The binder covered a mostly helical surface of a MerR family transcriptional regulator, where arginines and other polar residues surround a few hydrophobic side chains. It was a 68-residue minibinder with two helices and an acidic N-terminal loop. All structures and outcomes described here were computed, so they are predictions rather than measurements.

Target sequence: MRISMMARRTGVSRRLLRYYEEQSLLRPTRLANGYREYSDSDVVAVRNIRAMLAAGLSTVAIARLIDCFHDDDQEIVPASCPELINSLNRERARVAEAISDLRASQQALDALFAAAMRVSTDPETTAEMGSTSHLIHPGGSPDFLEENGAIS

Starting binder: DEDDYDDFSYEEKQKYKSFMRQIKRLERELDRIDKSGDDSPRAKRRRAKILAKLRAINRALFEFLEQD

Modelled complex:
């Protein structure tokens, strides 16, 4: 398929497809007129490239990984690149740690929010707030907080 | 047909080249750290900072390339 159809099939712009080729991540066949010819395997390759970029791998690392693992069929098979596998394992560990930290932060925020909601629903506090706002600021925020944010 | 046509304006070409220079510089620095074999906590933090910069620059580059 030509570059315009490839862009439609993959959801990737023509400029980005050219960039992937420039970085040696794709190698479409060149026709006699110099036009690019993409295959169905190139569609799968683009999906894999996007997944690896989203995981934080550099284009150089992806190019080396593709060379190491593009042994057979449409699947990447880990072969004889132990240094690259070790690098991937370090990145997997880093990502796993970041996920764990974000989960801990989410749990802390959920607990603080729940505690704040109990204070806000206290009859003493609710009576004070119930006269002026249904949820904080369908039309505004506390003036002193809004004023501090609006200085710039 | 725009198969091989570079449709970048002069300003877009300069911006693309700027992205490429930044990426190449950071990749060379990362390669130096990896080749040094330094596994100290300081080297690990520096490696992480370089990778974070690369992710940010790549995101900006891809947003730039997705503009048609």
């Amino acid at each position: 398929m030509r570059i315009s159809m490839m862009a439609r099939r993959t959801g990737v712009s023509r400029r980005l497809l050219r960039y992937y080729e420039e970085q040696s991540l794709l190698r479409p066949t060149r026709l006699a007129n110099g036009y690019r010819e993409y295959s169905d395997s190139d569609v799968v390759a683009v999906r894999n490239i996007r997944a690896m970029l989203a995981a934080g791998l550099s284009t150089v690392a992806i190019a080396r990984l593709i060379d190491c693992f593009h042994d057979d069929d449409q699947e990447i098979v880990p072969a004889s690149c132990p240094e690259l596998i070790n690098s991937l394992n370090r990145e997997r560990a880093r990502v796993a740690e970041a996920i764990s930290d974000l989960r801990a932060s989410q749990q802390a925020l959920d607990a603080l929010f729940a505690a704040a909601m109990r204070v806000s629903t206290d009859p003493e506090t609710t009576a004070e707030m119930g006269s002026t706002s249904h949820l904080i600021h369908p039309g505004g925020s506390p003036d002193f907080l809004e004023e501090n944010g609006a200085i710039s | 047909d725009e198969d091989d046509y570079d449709d970048f304006s002069y300003e877009e070409k300069q911006k693309y080249k700027s992205f490429m220079r930044q990426i190449k510089r950071l990749e060379r620095e990362l390669d130096r750290i990896d080749k040094s074999g330094d596994d100290s906590p300081r080297a690990k933090r520096r490696r992480a900072k370089i990778l974070a910069k690369l992710r940010a620059i790549n995101r900006a580059l891809f947003e730039f390339l997705e503009q048609d």

## Phe8 in the N-terminal loop

For F8E, the predicted outcome was a large loss of affinity relative to the starting design. Binder Phe8 had rested against target Arg15, and with glutamate there the binder could not be placed reliably. Arginine can stack against an aromatic ring, and an opposite charge was apparently no substitute.

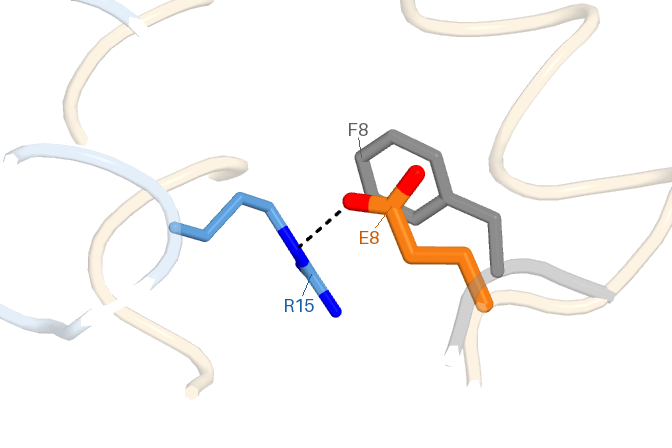
F8E beside target Arg15, with the old side chain gray, the new one orange and target residues blue. Each close-up shows one of several predicted models, with close polar atoms joined by dashes; some don't hold up in repeat predictions, and the text doesn't count them.

## Glu12 in the first helix

Carrying E12L, the binder probably bound far more weakly than the starting design. Its Glu12 had formed a salt bridge with target Arg15, which leucine cannot do, and no dependable binding mode remained. This arginine seemed to need an acidic partner as well as an aromatic one.

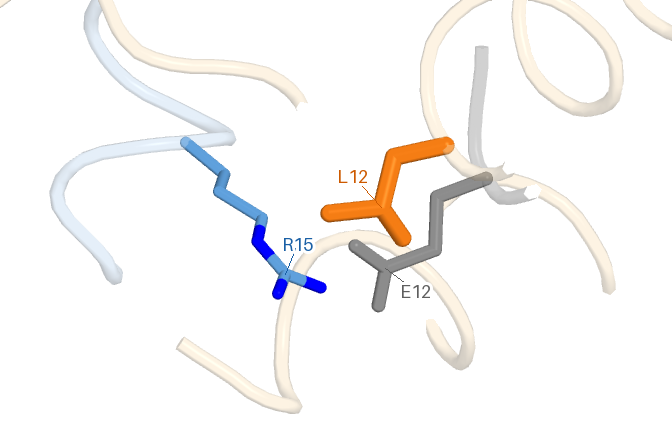
E12L beside target Arg15.

## Positions 1, 5, 23 and 65

The modelled interface of D1A+Y5L+I23L+L65H was far worse than that of the starting design, and its placement was uncertain. Binder Asp1 had hydrogen-bonded to target Tyr35, while Tyr5 and Ile23 had only grazed the target. Binder Leu65, in the second helix, had nestled against target Arg15, Leu16 and Tyr19. Polar histidine may suit that patch poorly, but no mutation could be blamed individually.

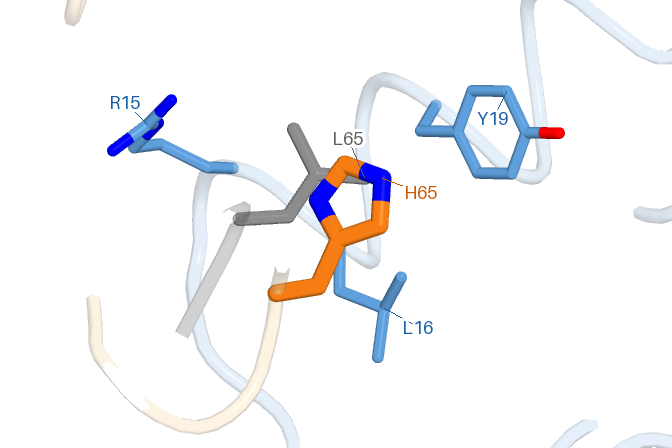
L65H with target Arg15, Leu16 and Tyr19.

## Tyr16 in the first helix

In the Y16S variant, the predicted interaction was weakened. Serine still touched target Tyr19 but lacked the tyrosine's hydrogen bond to target Glu22. The binder shifted, gaining salt bridges through Asp3 but separating its Phe8 and Met20 from target Arg15 and Tyr19, respectively. The larger ring probably helped to seat the helix.

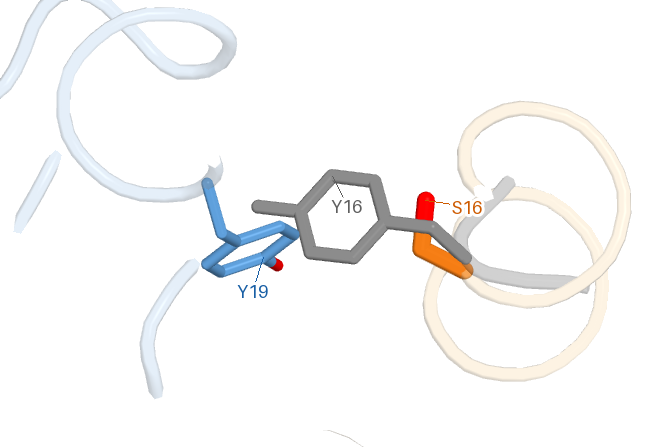
Y16S near target Tyr19, with the old binder superimposed on the new pose.

## Asn58 in the second helix

N58E gave a predicted gain of affinity and became the best design so far. Asparagine had merely brushed target Tyr19, whereas glutamate lay against target Ser58 and Thr59 and hydrogen-bonded to the latter's side chain and backbone. Binder Leu54 also met target Ser58. Greater reach and a carboxylate well suited to accepting hydrogen bonds likely explained the gain.

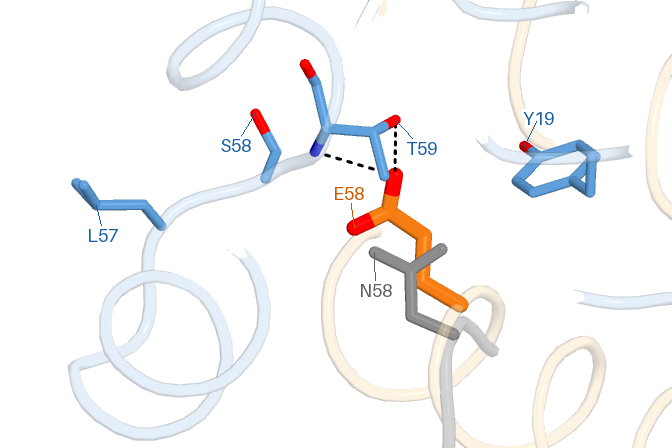
N58E with target Tyr19, Leu57, Ser58 and Thr59.

## Tyr5 in the N-terminal loop

With Y5F, the binder probably bound about as well as the best design so far, and the mutation was not kept. Either ring only skimmed target Arg18, suggesting that the hydroxyl contributed little. A salt bridge from binder Asp4 to target Arg36 disappeared without evident cost.

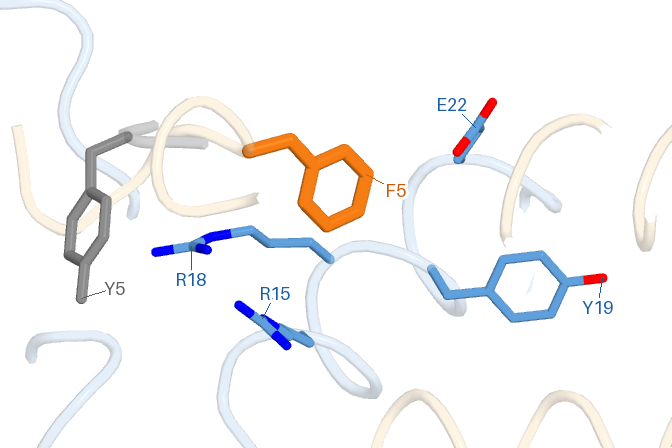
Y5F near target Arg15, Arg18, Tyr19 and Glu22, with the old binder superimposed on the new pose.

## Leu65 in the second helix

The computed interface of L65M was worse than that of the best design so far. Methionine retained leucine's contacts with target Ser13, Arg15, Leu16 and Tyr19, although binder Asp68 left target Arg15. These contacts did not clearly explain the result; branched, less flexible leucine may simply have fitted better.

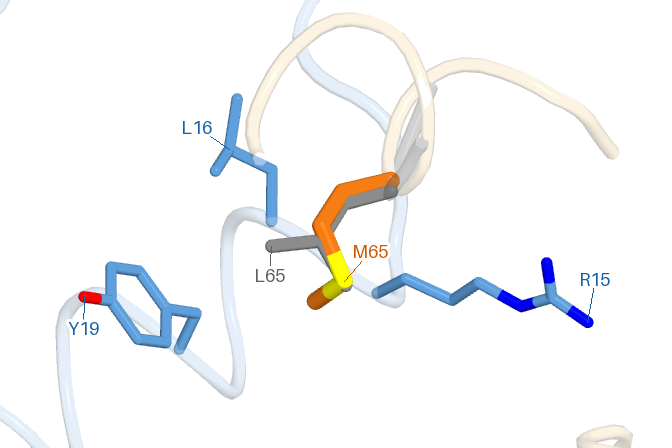
L65M with target Arg15, Leu16 and Tyr19.

## Glu66 in the second helix

E66L weakened the modelled interaction. Leucine preserved the packing against target Leu16 but gave up glutamate's hydrogen bond to the backbone of target Ser13, and binder Asp3 lost a bond to target Arg36. The exposed backbone of this target loop probably favored a polar partner.

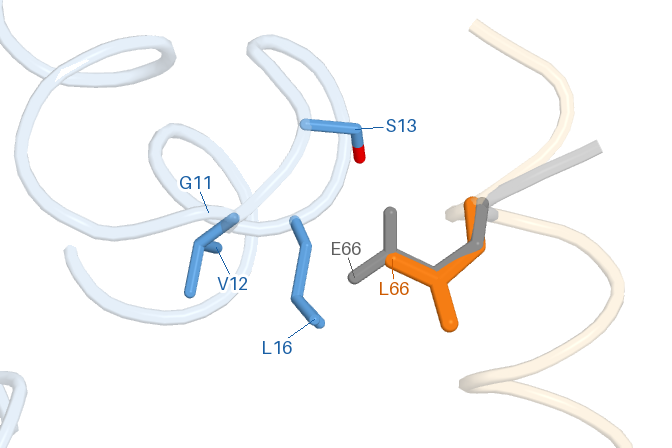
E66L with target Gly11, Val12, Ser13 and Leu16.

## Asp31 in the first helix

For D31P, essentially no change in affinity was predicted, and Asp31 was retained. Proline removed the salt bridge to target Arg64 and made no lasting contact, while binder Asp1 gained a backbone hydrogen bond to target Tyr35. The salt bridge appeared dispensable.

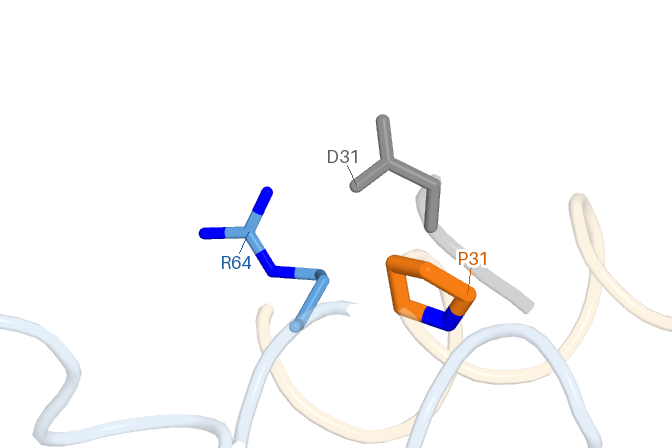
D31P near target Arg64.

## Glu58 in the second helix

Carrying E58Y, the binder was probably weaker than the best design so far. Tyrosine made only glancing contact with target Tyr19 and Thr59. The hydrogen bonds to Thr59 vanished, as did the contact between binder Leu54 and target Ser58, suggesting that bulk could not replace well-placed acceptors.

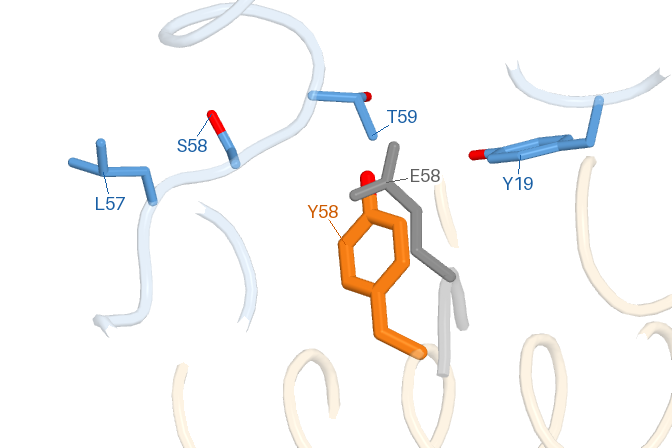
E58Y with target Tyr19, Leu57, Ser58 and Thr59.

## Position 66 revisited

The modelled interface improved with E66Q, which joined N58E in the best design so far. Glutamine hydrogen-bonded to the backbone of both target Gly11 and Ser13, and packed against target Val12 and Ser13 in place of Leu16. Binder Asp68 moved off target Arg15. An amide can donate as well as accept hydrogen bonds, which probably matched this loop better than glutamate or leucine.

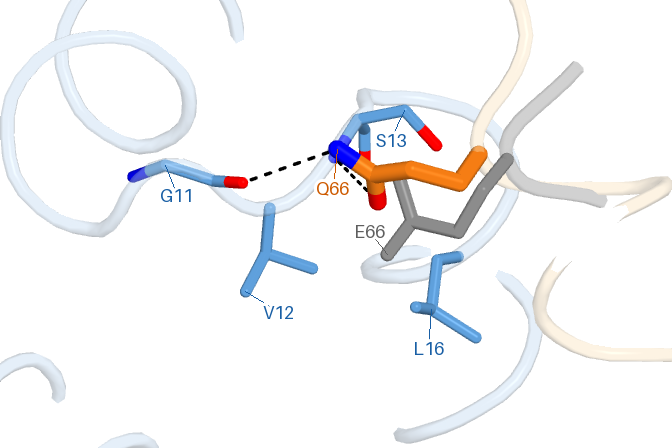
E66Q with target Gly11, Val12, Ser13 and Leu16.

## Glu2 in the N-terminal loop

In the E2S variant, the predicted interaction was roughly preserved, and the mutation was set aside. Binder Glu2 had hydrogen-bonded to target Ser4 and Arg18, whereas serine found no stable partner. Binder Asp3 also lost a salt bridge to target Arg2, so these terminal contacts seemed to matter little.

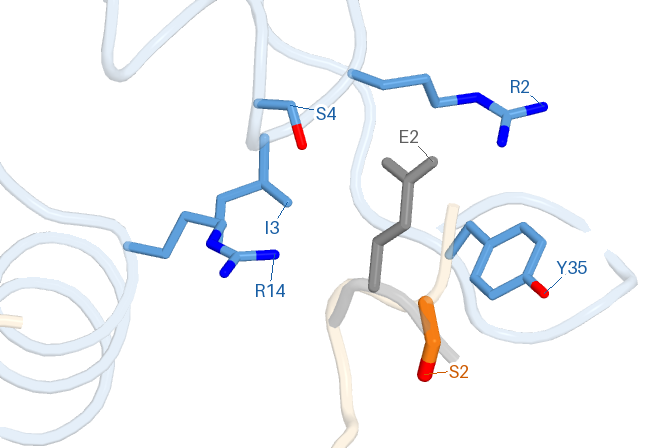
E2S near target Arg2, Ile3, Ser4, Arg14 and Tyr35.

## Positions 4, 58, 61 and 64

D4Q+E58Q+L61F+F64Y brought a large predicted loss of affinity. Binder Gln4 exchanged target Arg18 for Tyr35 and Arg36, and binder Tyr64 newly engaged target Arg15. Binder Phe61 lay against target Tyr19, as leucine had. Binder Gln58 bonded to the backbone of target Leu57 and Thr59 but missed the threonine side chain. The pose shifted, and the salt bridge from binder Asp7 to target Arg15 broke. New contacts evidently did not compensate, though the mutations' separate effects were unresolved.

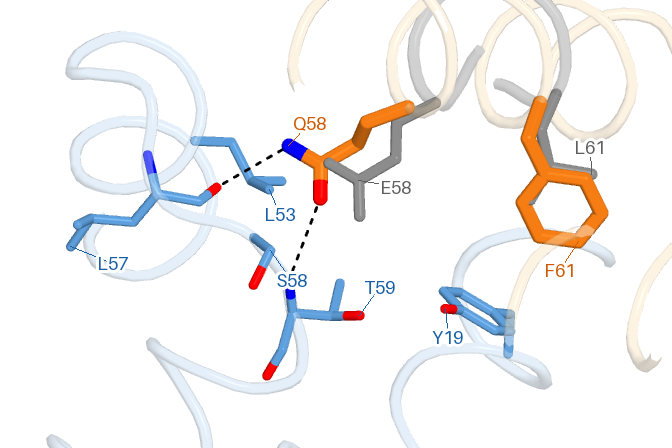
E58Q and L61F with target Tyr19, Leu53, Leu57, Ser58 and Thr59.

## Position 31 revisited

With D31Y, the binder was probably about as strong as the best design so far, which stood unchanged. Like proline, tyrosine gave up the salt bridge to target Arg64 and found no replacement, again implying that this pair added little.

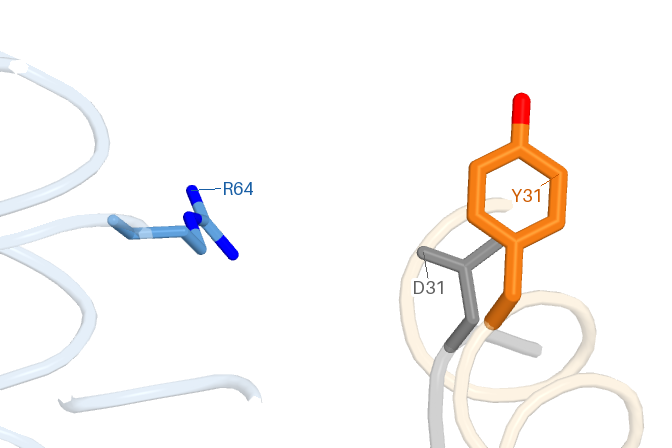
D31Y near target Arg64.

## Lys24 in the first helix

The computed interface of K24P was worse than that of the best design so far. Neither residue touched the target consistently, but binder Leu54 lost contact with target Ser58. Proline, though tolerated at position 31, may have distorted the helix here and acted indirectly.

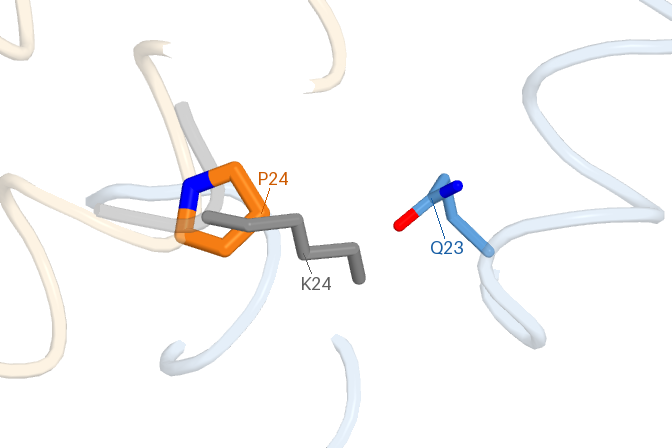
K24P near target Gln23.

## Positions 1, 2, 3 and 27

In the D1N+E2S+D3M+E27Q variant, the predicted interaction was strengthened, and all four mutations were kept. Binder Met3 lay against target Arg18, Tyr19 and Glu22, whereas aspartate had engaged target Arg2, Ile3, Tyr35 and Arg36. Binder Ser2 settled against target Glu21 and Glu22, with backbone hydrogen bonds to Glu22 and Arg36. Binder Asn1 grazed target Glu22 instead of Tyr35, and binder Gln27 still touched target Val60. Binder Asp7 gained a salt bridge to target Arg18, while binder Tyr16 lost its bond to target Glu22. Removing three acids may have let the loop approach the target's glutamates, but no mutation could be credited alone, and E2S by itself had been neutral.

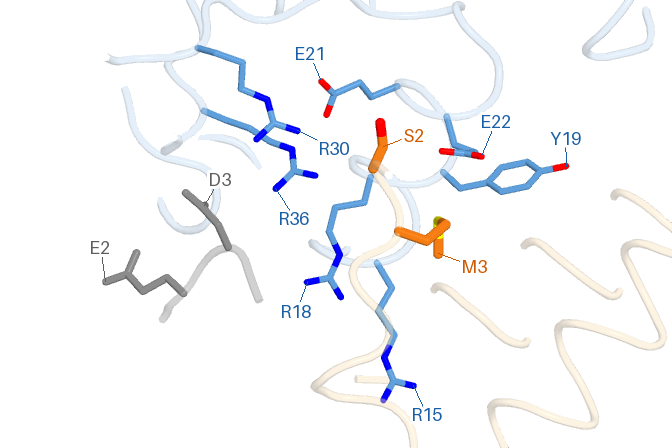
D3M and E2S with target Arg15, Arg18, Tyr19, Glu21, Glu22, Arg30 and Arg36, with the old binder superimposed on the new pose.

## What the target favored

The best design overall combined D1N+E2S+D3M+E27Q+N58E+E66Q. It had a confidently modelled interface and was predicted to bind far better than the starting design.

Final binder: NSMDYDDFSYEEKQKYKSFMRQIKRLQRELDRIDKSGDDSPRAKRRRAKILAKLRAIERALFEFLQQD

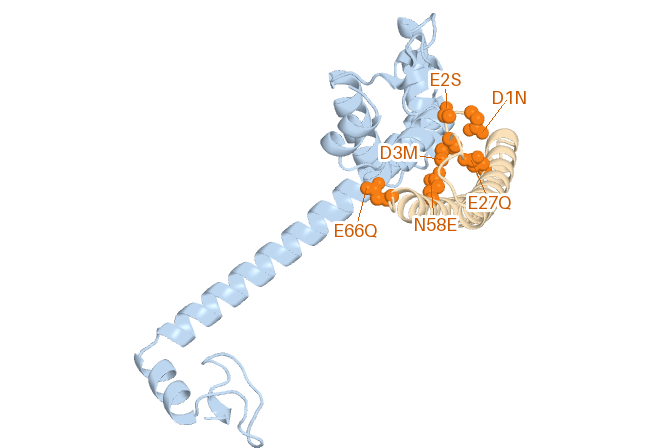
The final complex, with the target pale blue, the binder pale orange and side chains that differ from the start as orange spheres.

The predictions favored surrounding target Arg15 with an aromatic ring at binder position 8 and an acid at 12, accompanied by Asp7. Around target Leu16 and Tyr19, they preferred binder Tyr16 and Leu65, within a hydrophobic face that included Met20, Leu61 and Phe62. They also favored precise polar partners: glutamate at binder position 58 for target Thr59, and glutamine at 66 for the backbone of target Gly11 and Ser13. A less acidic N-terminus bearing Met3 was favored as part of a group, while position 31 was permissive.

The changes to avoid, by the same predictions, were removing the ring at binder position 8 or the charge at 12, shrinking Tyr16, exchanging Leu65 for methionine, placing tyrosine at 58 or leucine at 66, and introducing proline at 24.